# Designing a minibinder for a DUF433 protein

The target is a DUF433 domain-containing protein from Planctomycetota, possibly just one domain of it. The binding site is a mostly helical surface, with hydrophobic patches among charged residues, plus a loop and the C-terminal tail.

Target sequence: MTERITSDPQVCGGEPCIKGTRIPIRIILSHIAAGKDCATIVKQLPRIQKKDIIACLEYAAYLATEKSVL

Starting binder, 93 residues: MSKKERKEKRLEELEKALEVAEKARKNYPSDKEFLENLDDNSPAWKALAIYIRAALEMAEDGFISEAEKRALIRAVIKGEGEEALEKLRKKLA

Predicted complex (target, then binder):
Amino acid sequence: MTERITSDPQVCGGEPCIKGTRIPIRIILSHIAAGKDCATIVKQLPRIQKKDIIACLEYAAYLATEKSVL
Amino acid sequence: MSKKERKEKRLEELEKALEVAEKARKNYPSDKEFLENLDDNSPAWKALAIYIRAALEMAEDGFISEAEKRALIRAVIKGEGEEALEKLRKKLA
């Protein structure tokens, strides 16, 4: 479920962001890439929940409406 | 190290990470079940994190765009990672 992600041109320049925040999914993906677990990410970004982290992965899988770039 | 050599090294790292992430993904019959069982202490989470790091490094080095990074991540979650990597190799060749 990706209702937790928004892509508003007036928020984060149109980058997909966690709804109600100005935190792009790109930032969340960077924290995951650094080897952080969800508890660590939430501690460092206290405006988000574990559900938001999973929603970033769901957005990649389900609602990417971008034309195939590959 | 030349730009061409660095690009090939990044592609090799991505391919190795893909093999691990694809094995984890293939334990599930669908992307929905994969994501529902994706616990941050699981081998699947760790494998996906390593793959995301490899894709991020490609983007940081300028070899792929942010949209291409997202497409690579999407493909692995959908079980289409090998196809996406093959397309990327052709594009960057």
């Amino acid at each position: 479920m990706t209702e937790r992600i928004t892509s508003d041109p007036q928020v984060c320049g149109g980058e997909p962001c966690i709804k109600g925040t100005r935190i792009p999914i790109r930032i969340i993906l960077s924290h995951i890439a650094a080897g952080k677990d969800c508890a660590t990410i939430v501690k460092q970004l206290p405006r988000i929940q574990k559900k938001d982290i999973i929603a970033c992965l769901e957005y990649a899988a389900y609602l990417a409406t971008e034309k195939s770039v590959l | 190290m030349s730009k061409k050599e660095r690009k090939e090294k990044r592609l090799e790292e991505l391919e190795k990470a893909l093999e691990v992430a694809e094995k984890a993904r293939k334990n599930y019959p669908s992307d929905k079940e994969f994501l529902e069982n994706l616990d941050d202490n699981s081998p699947a989470w760790k494998a996906l994190a390593i793959y995301i790091r490899a894709a991020l490094e490609m983007a940081e080095d300028g070899f792929i765009s942010e949209a291409e990074k997202r497409a690579l991540i999407r493909a692995v979650i959908k079980g289409e990672g090998e196809e996406a990597l093959e397309k990327l190799r052709k594009k960057l060749a």

Every structure and outcome here is a computer prediction, untested by experiment. Each round mutates the best design so far, called the template, and is compared with it. Residues belong to the binder unless marked as the target's.

## Round 1

Q: Can I order valine in place of Ala49 and methionine in place of Ile77 without worrying about losing binding?

A: No, predicted binding drops sharply, and the template stays. Ala49, in helix 3, rests against target Ile32, while Ile77, in helix 4, meets target Leu57 and Ala61. The variant has no reliable placement on the target. Valine may crowd a tight spot, or flexible methionine may fit less snugly.

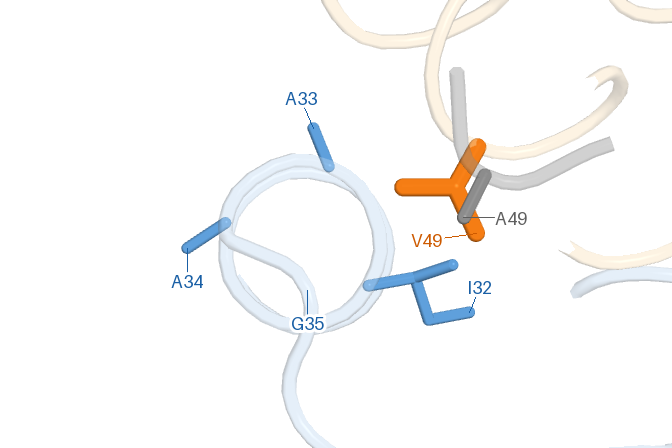
Valine in place of Ala49, overlaid on the template's pose near target Ile32 and Ala33, with the old side chain gray, the new orange and target residues blue. Each close-up shows one of several predicted models, with close polar atoms joined by dashes; only those that persist from model to model count as bonds in the text.

## Round 2

Q: How do isoleucine in place of Asp40 and tyrosine in place of Glu66 affect recognition of the target?

A: Predicted recognition suffers badly, with no convincing complex. Asp40, in a loop, forms a salt bridge with target Lys50 and a hydrogen bond to the backbone of target Cys38. Isoleucine's side chain can do neither. Glu66, in helix 4, only grazes target Arg26, making Asp40 the likelier loss.

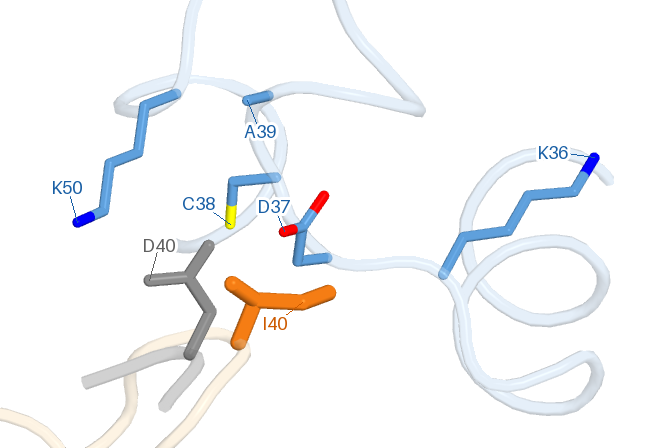
Isoleucine in place of Asp40, overlaid on the template's pose near target Cys38 and Lys50.

## Round 3

Q: Does the variant with valine in place of Ile52 and tryptophan in place of Arg53 lose affinity?

A: Yes, predicted affinity falls. In helix 3, Val52 keeps target Leu29 but trades target Ala33 for Ala60. Trp53 extends from target Ala33 to Leu29 and Ser30. The binder shifts, perhaps to accommodate the ring. Glu57 gains a salt bridge with target Arg26, but Leu35 loses target Glu58.

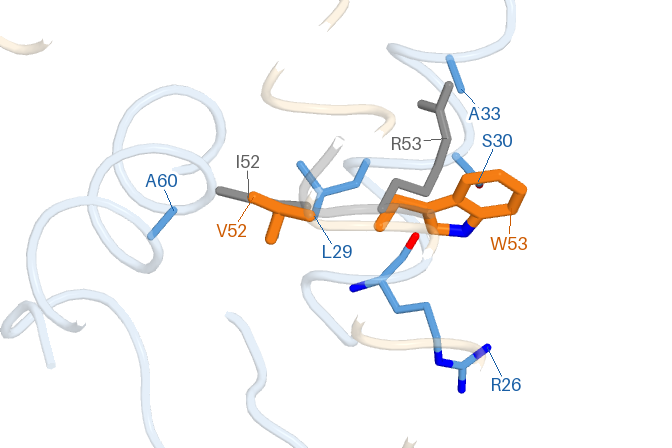
Valine in place of Ile52 and tryptophan in place of Arg53 near target Leu29 and Ala33, with the old binder overlaid on the new pose.

## Round 4

Q: Is glutamate in place of Asp40, with aspartate in place of Ala84, better, worse or a tie?

A: Worse, by prediction. Glu40 keeps the salt bridge with target Lys50 but loses the backbone hydrogen bond to target Cys38, suggesting that length matters alongside charge. In helix 5, Asp84 presses a charge against hydrophobic target Leu70, which alanine only brushed. Either could hurt.

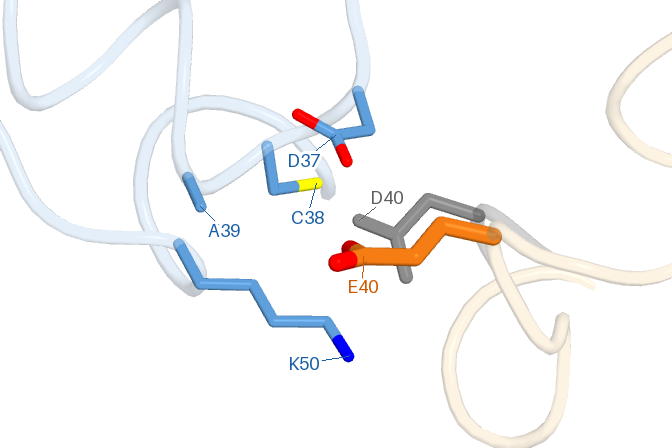
Glutamate in place of Asp40, beside target Asp37, Cys38 and Lys50.

## Round 5

Q: Suppose we introduce glycine in place of Ala49 and leucine in place of Ala67. What happens to binding?

A: It is predicted to improve, and this becomes the template. Gly49 only skims target Ile32 and Ala33. Leu67, in helix 4, keeps target Val69 and also reaches target Glu66. Elsewhere, Leu35 gains target Leu57, and Trp45 gains a hydrogen bond to the backbone of target Lys36. Glycine may let the helix settle while leucine covers more of the tail.

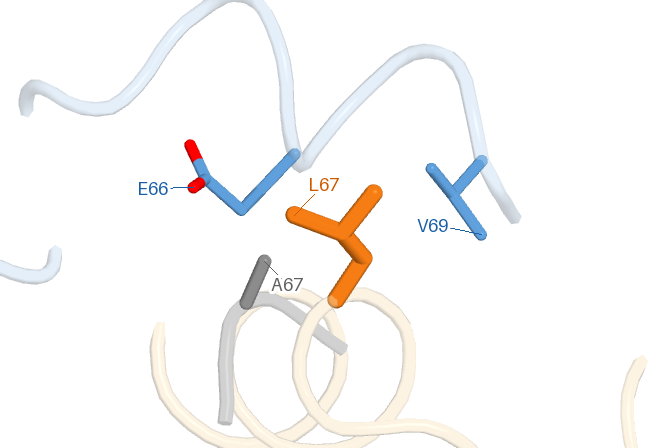
Leucine in place of Ala67, beside target Glu66 and Val69.

## Round 6

Q: Can I order phenylalanine in place of Trp45 and glutamine in place of Arg74 without risking binding?

A: No, binding is expected to drop. Phe45, in helix 3, adds target Ile53 and Leu57 to its contacts but lacks the ring NH that bonds to target Lys36's backbone. Gln74, in helix 4, hydrogen-bonds to the target's backbone but covers less of it than arginine. Asp40 also loses its bond to target Cys38, so the grip on that loop probably loosens.

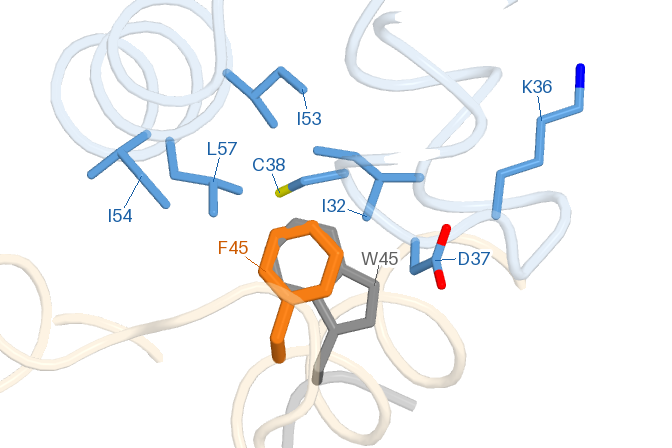
Phenylalanine in place of Trp45, among target Ile32, Lys36, Cys38 and Leu57.

## Round 7

Q: What happens to recognition with arginine in place of each of Leu35, Leu67 and Glu80, and leucine in place of Ile77?

A: Predicted recognition deteriorates greatly, and no dependable pose emerges. Leu35, in helix 2, and Ile77 both lie against target Leu57, while Leu67 covers target Val69. Glu80, in helix 5, has no consistent partner. Charges at two hydrophobic contacts are a plausible cause, though four simultaneous mutations prevent a firm verdict.

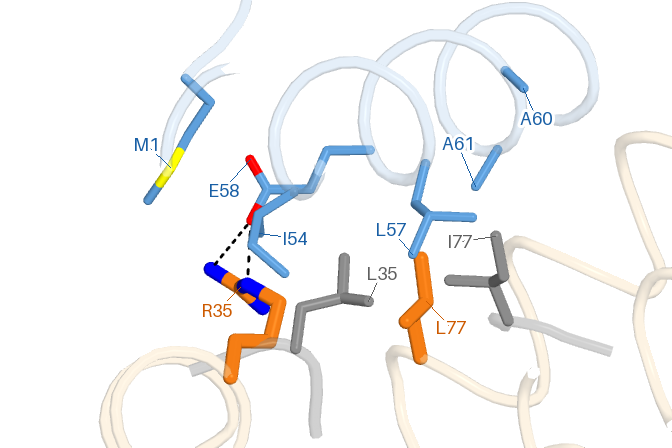
Arginine in place of Leu35 and leucine in place of Ile77, near target Leu57, Glu58 and Ala61.

## Round 8

Q: Does the variant with isoleucine in place of Glu68 and glutamine in place of Ala71 lose affinity?

A: No, it gains predicted affinity and becomes the template. Both sit in helix 4. Ile68 meets target Val69 and Leu70 as glutamate did, and its hydrocarbon side chain probably suits them better. Gln71 lightly touches target Lys67, Val69 and Leu70, where alanine rested on Leu70 alone. Leu72 loses its contact with target Leu70.

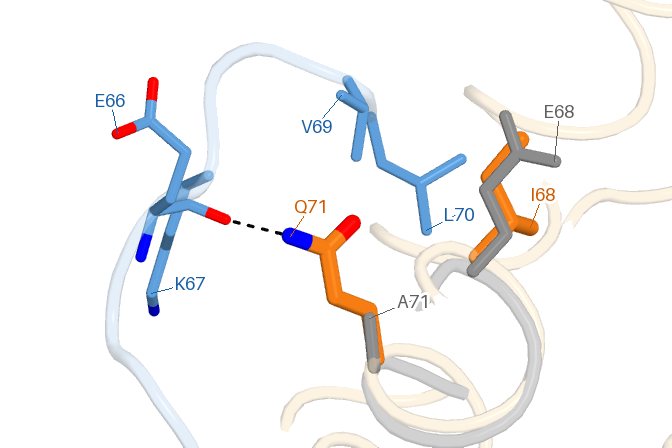
Isoleucine in place of Glu68 and glutamine in place of Ala71, beside target Lys67, Val69 and Leu70.

## Round 9

Q: Better, worse or tie: alanine in place of Gly49, leucine in place of Ile52, serine in place of Leu67 and aspartate in place of Glu80?

A: Worse, as modelled. Ala49 presses on target Ile32 again, and Leu52 swaps target Leu29 for Ile32. Ser67 gives up target Val69 for a hydrogen bond with target Glu66. Position 80 remains unengaged. Undoing both gains in fit from round 5 may explain the decline, but Leu52 could contribute.

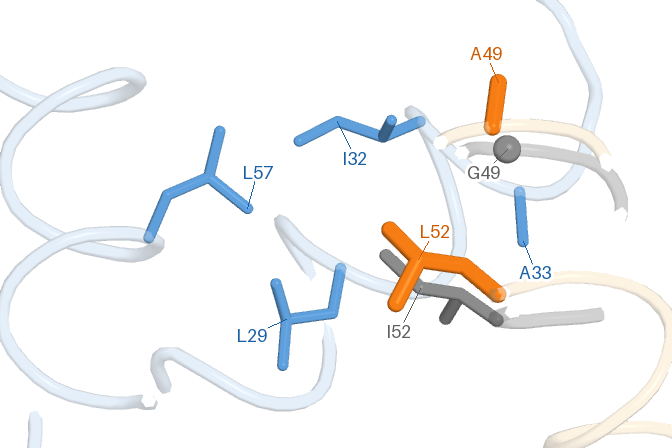
Leucine in place of Ile52 and alanine in place of Gly49, near target Leu29, Ile32 and Ala33.

## Round 10

Q: Suppose the binder has valine in place of Asp31 and glutamate in place of Trp45. How does it bind?

A: Far more weakly, by prediction, with no trustworthy complex. Asp31, in helix 2, hardly reaches target Ala61. Trp45, however, covers target Ile32 and Cys38 and donates a hydrogen bond to target Lys36's backbone. Glutamate offers neither a broad nonpolar face nor that donor, making it the main suspect.

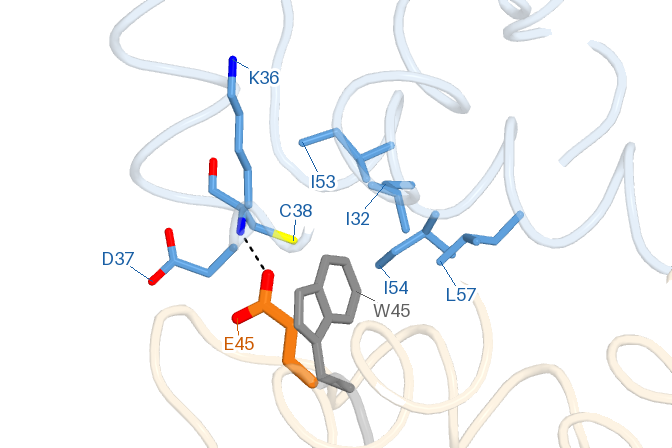
Glutamate in place of Trp45, near target Ile32, Lys36 and Cys38.

## Round 11

Q: Can I order tyrosine in place of Leu35 and valine in place of Leu67 and expect to keep binding?

A: No, computed binding drops steeply. Tyr35 still lies against target Leu57 and Glu58, while Val67 contacts target Glu66 instead of Val69. The ring may fit awkwardly, but these modest contact changes do not explain so large a fall.

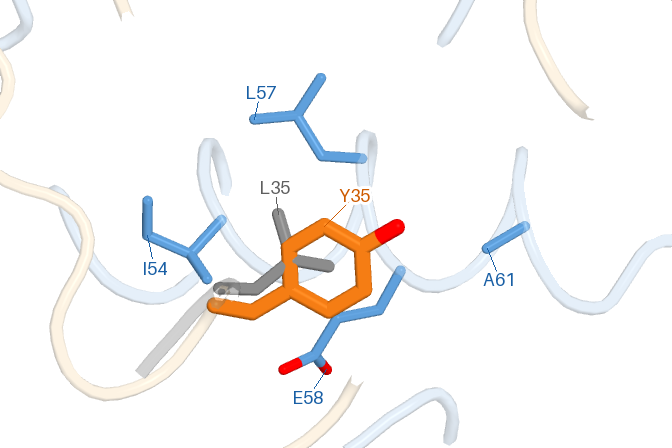
Tyrosine in place of Leu35, beside target Leu57 and Glu58.

## Round 12

Q: Could you explain how aspartate in place of Leu35 and lysine in place of Arg74 affect recognition?

A: Recognition is predicted to suffer severely, and the binder's position becomes uncertain. Aspartate would remove the hydrophobic contact with target Leu57 and bring a like charge toward target Glu58. Lysine is a milder substitution, preserving the positive charge where Arg74 meets target Ala61.

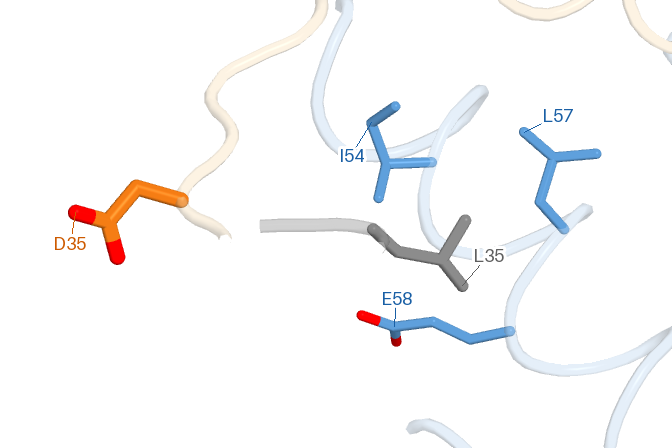
Aspartate in place of Leu35, overlaid on the template's pose near target Leu57 and Glu58.

## Round 13

Q: Is affinity lost with alanine in place of Asp31, lysine in place of both Asn41 and Arg74, and methionine in place of Leu56?

A: No, predicted affinity rises, giving a new template. In the loop, Lys41 forms a salt bridge with target Asp37, which asparagine merely grazed. In helix 3, Met56 settles against target Leu29 and Ser30, where leucine only brushed target Ser30 and Ala33. Ala31 stays peripheral. Lys74 retains target Ala61, which points to Asp35 as the trouble in round 12.

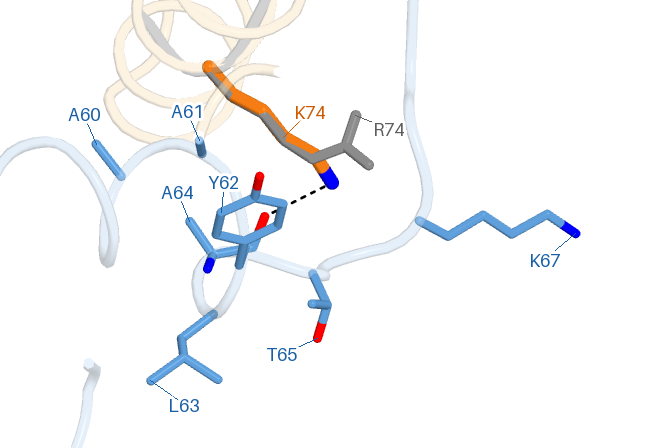
Lysine in place of Arg74, near target Ala60, Ala61 and Tyr62.

## Round 14

Q: How would you tag tyrosine in place of Lys41 with valine in place of Lys91: better, worse or tie?

A: The prediction is worse. Tyr41 loses the salt bridge with target Asp37 and finds no other partner. Val91, in helix 5, loses only a faint touch on target Val69 and Leu70. The missing charge pair is the likelier cost.

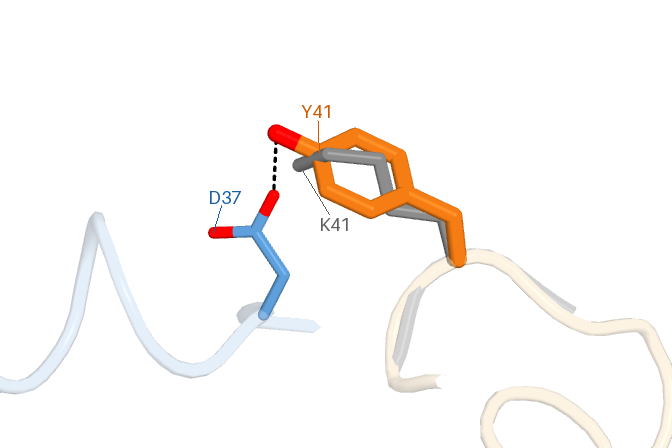
Tyrosine in place of Lys41, with target Asp37.

## Round 15

Q: Suppose we put leucine in place of Lys41, valine in place of Ile77, glutamate in place of Lys78 and phenylalanine in place of Leu88. What follows?

A: Predicted binding weakens drastically, leaving no credible pose. Leu41 cannot form a salt bridge with target Asp37, and Val77 offers less bulk to target Leu57 and Ala61. Lys78 in helix 4 and Leu88 in helix 5 only skim target Ala61 and Leu70, respectively. Several losses may add up.

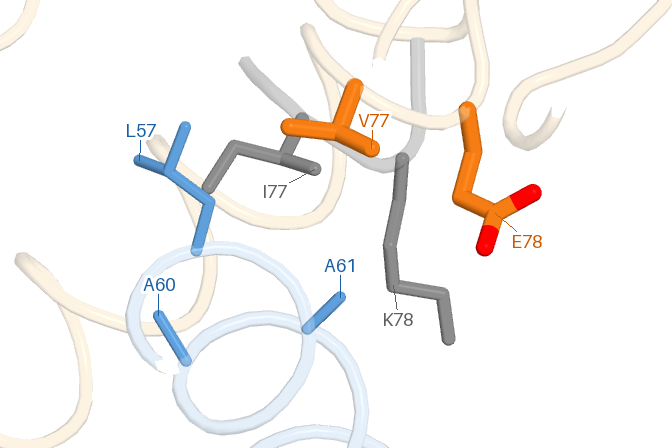
Valine in place of Ile77 and glutamate in place of Lys78, near target Leu57 and Ala61.

## Round 16

Q: Can I order leucine in place of Met58 and glutamate in place of Arg70 without losing binding?

A: Yes, predicted binding holds about steady, and the template stays. Position 58, in helix 3, has no lasting target contact either way. Glu70, in helix 4, loses the salt bridge with target Glu66, while Leu67 and Ile68 each shed a tail contact. The contacts do not explain why this costs so little.

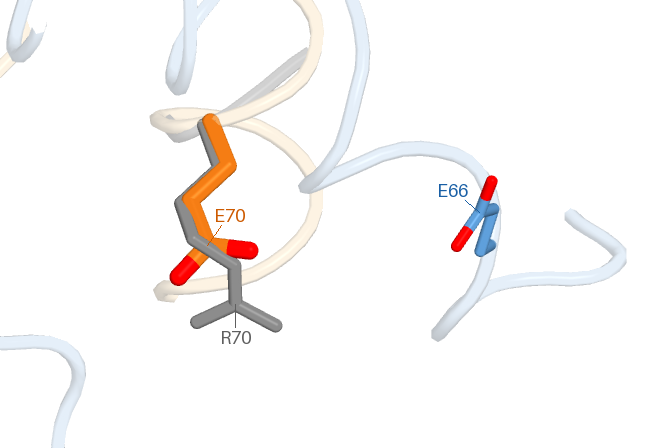
Glutamate in place of Arg70, with target Glu66.

## The best design

The round 13 design is the overall best, carrying the mutations from rounds 5, 8 and 13. It is predicted to bind far better than the start, with a confidently modelled interface.

Final sequence: MSKKERKEKRLEELEKALEVAEKARKNYPSAKEFLENLDDKSPAWKALGIYIRAAMEMAEDGFISELIKRQLIKAVIKGEGEEALEKLRKKLA

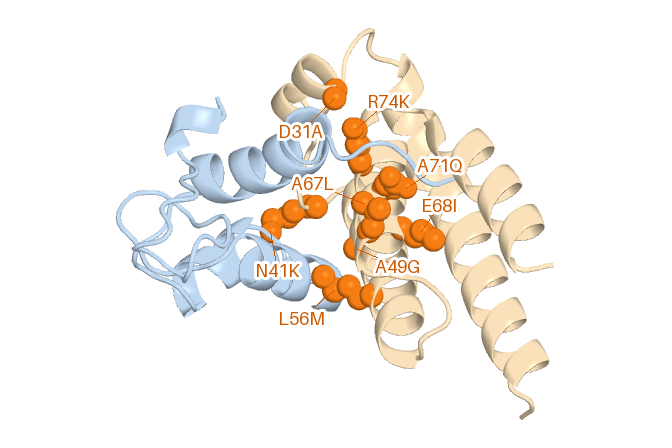
The final complex, with the target pale blue, the binder pale orange and side chains that differ from the start as orange spheres.

## What this target wants

Mutations always came in groups, so preferences at single positions are inferences.

The predictions favor a hydrophobic center, with Leu35, Leu48 and Ile77 around target Leu57, and Ile52 and Met56 along the target's Leu29 to Ala33 stretch. Position 49 seems best kept tiny.

At the target's loop, they favor Trp45 for its broad ring and backbone hydrogen bond, short acidic Asp40 for target Cys38 and Lys50, and positive Lys41 for target Asp37.

Along the tail, they favor hydrophobic Leu67 and Ile68 against target Val69 and Leu70. Polar Gln71 bonds to the backbone of target Lys67 and Val69 in the final model, while Arg70's salt bridge appears dispensable.

The predictions argue against charged or aromatic residues at 35, bulky rings at 53 and removing the charge at 41. Every variant that replaced Asp40, Trp45, Ile52 or Ile77 also fared worse, even when the substitution looked conservative.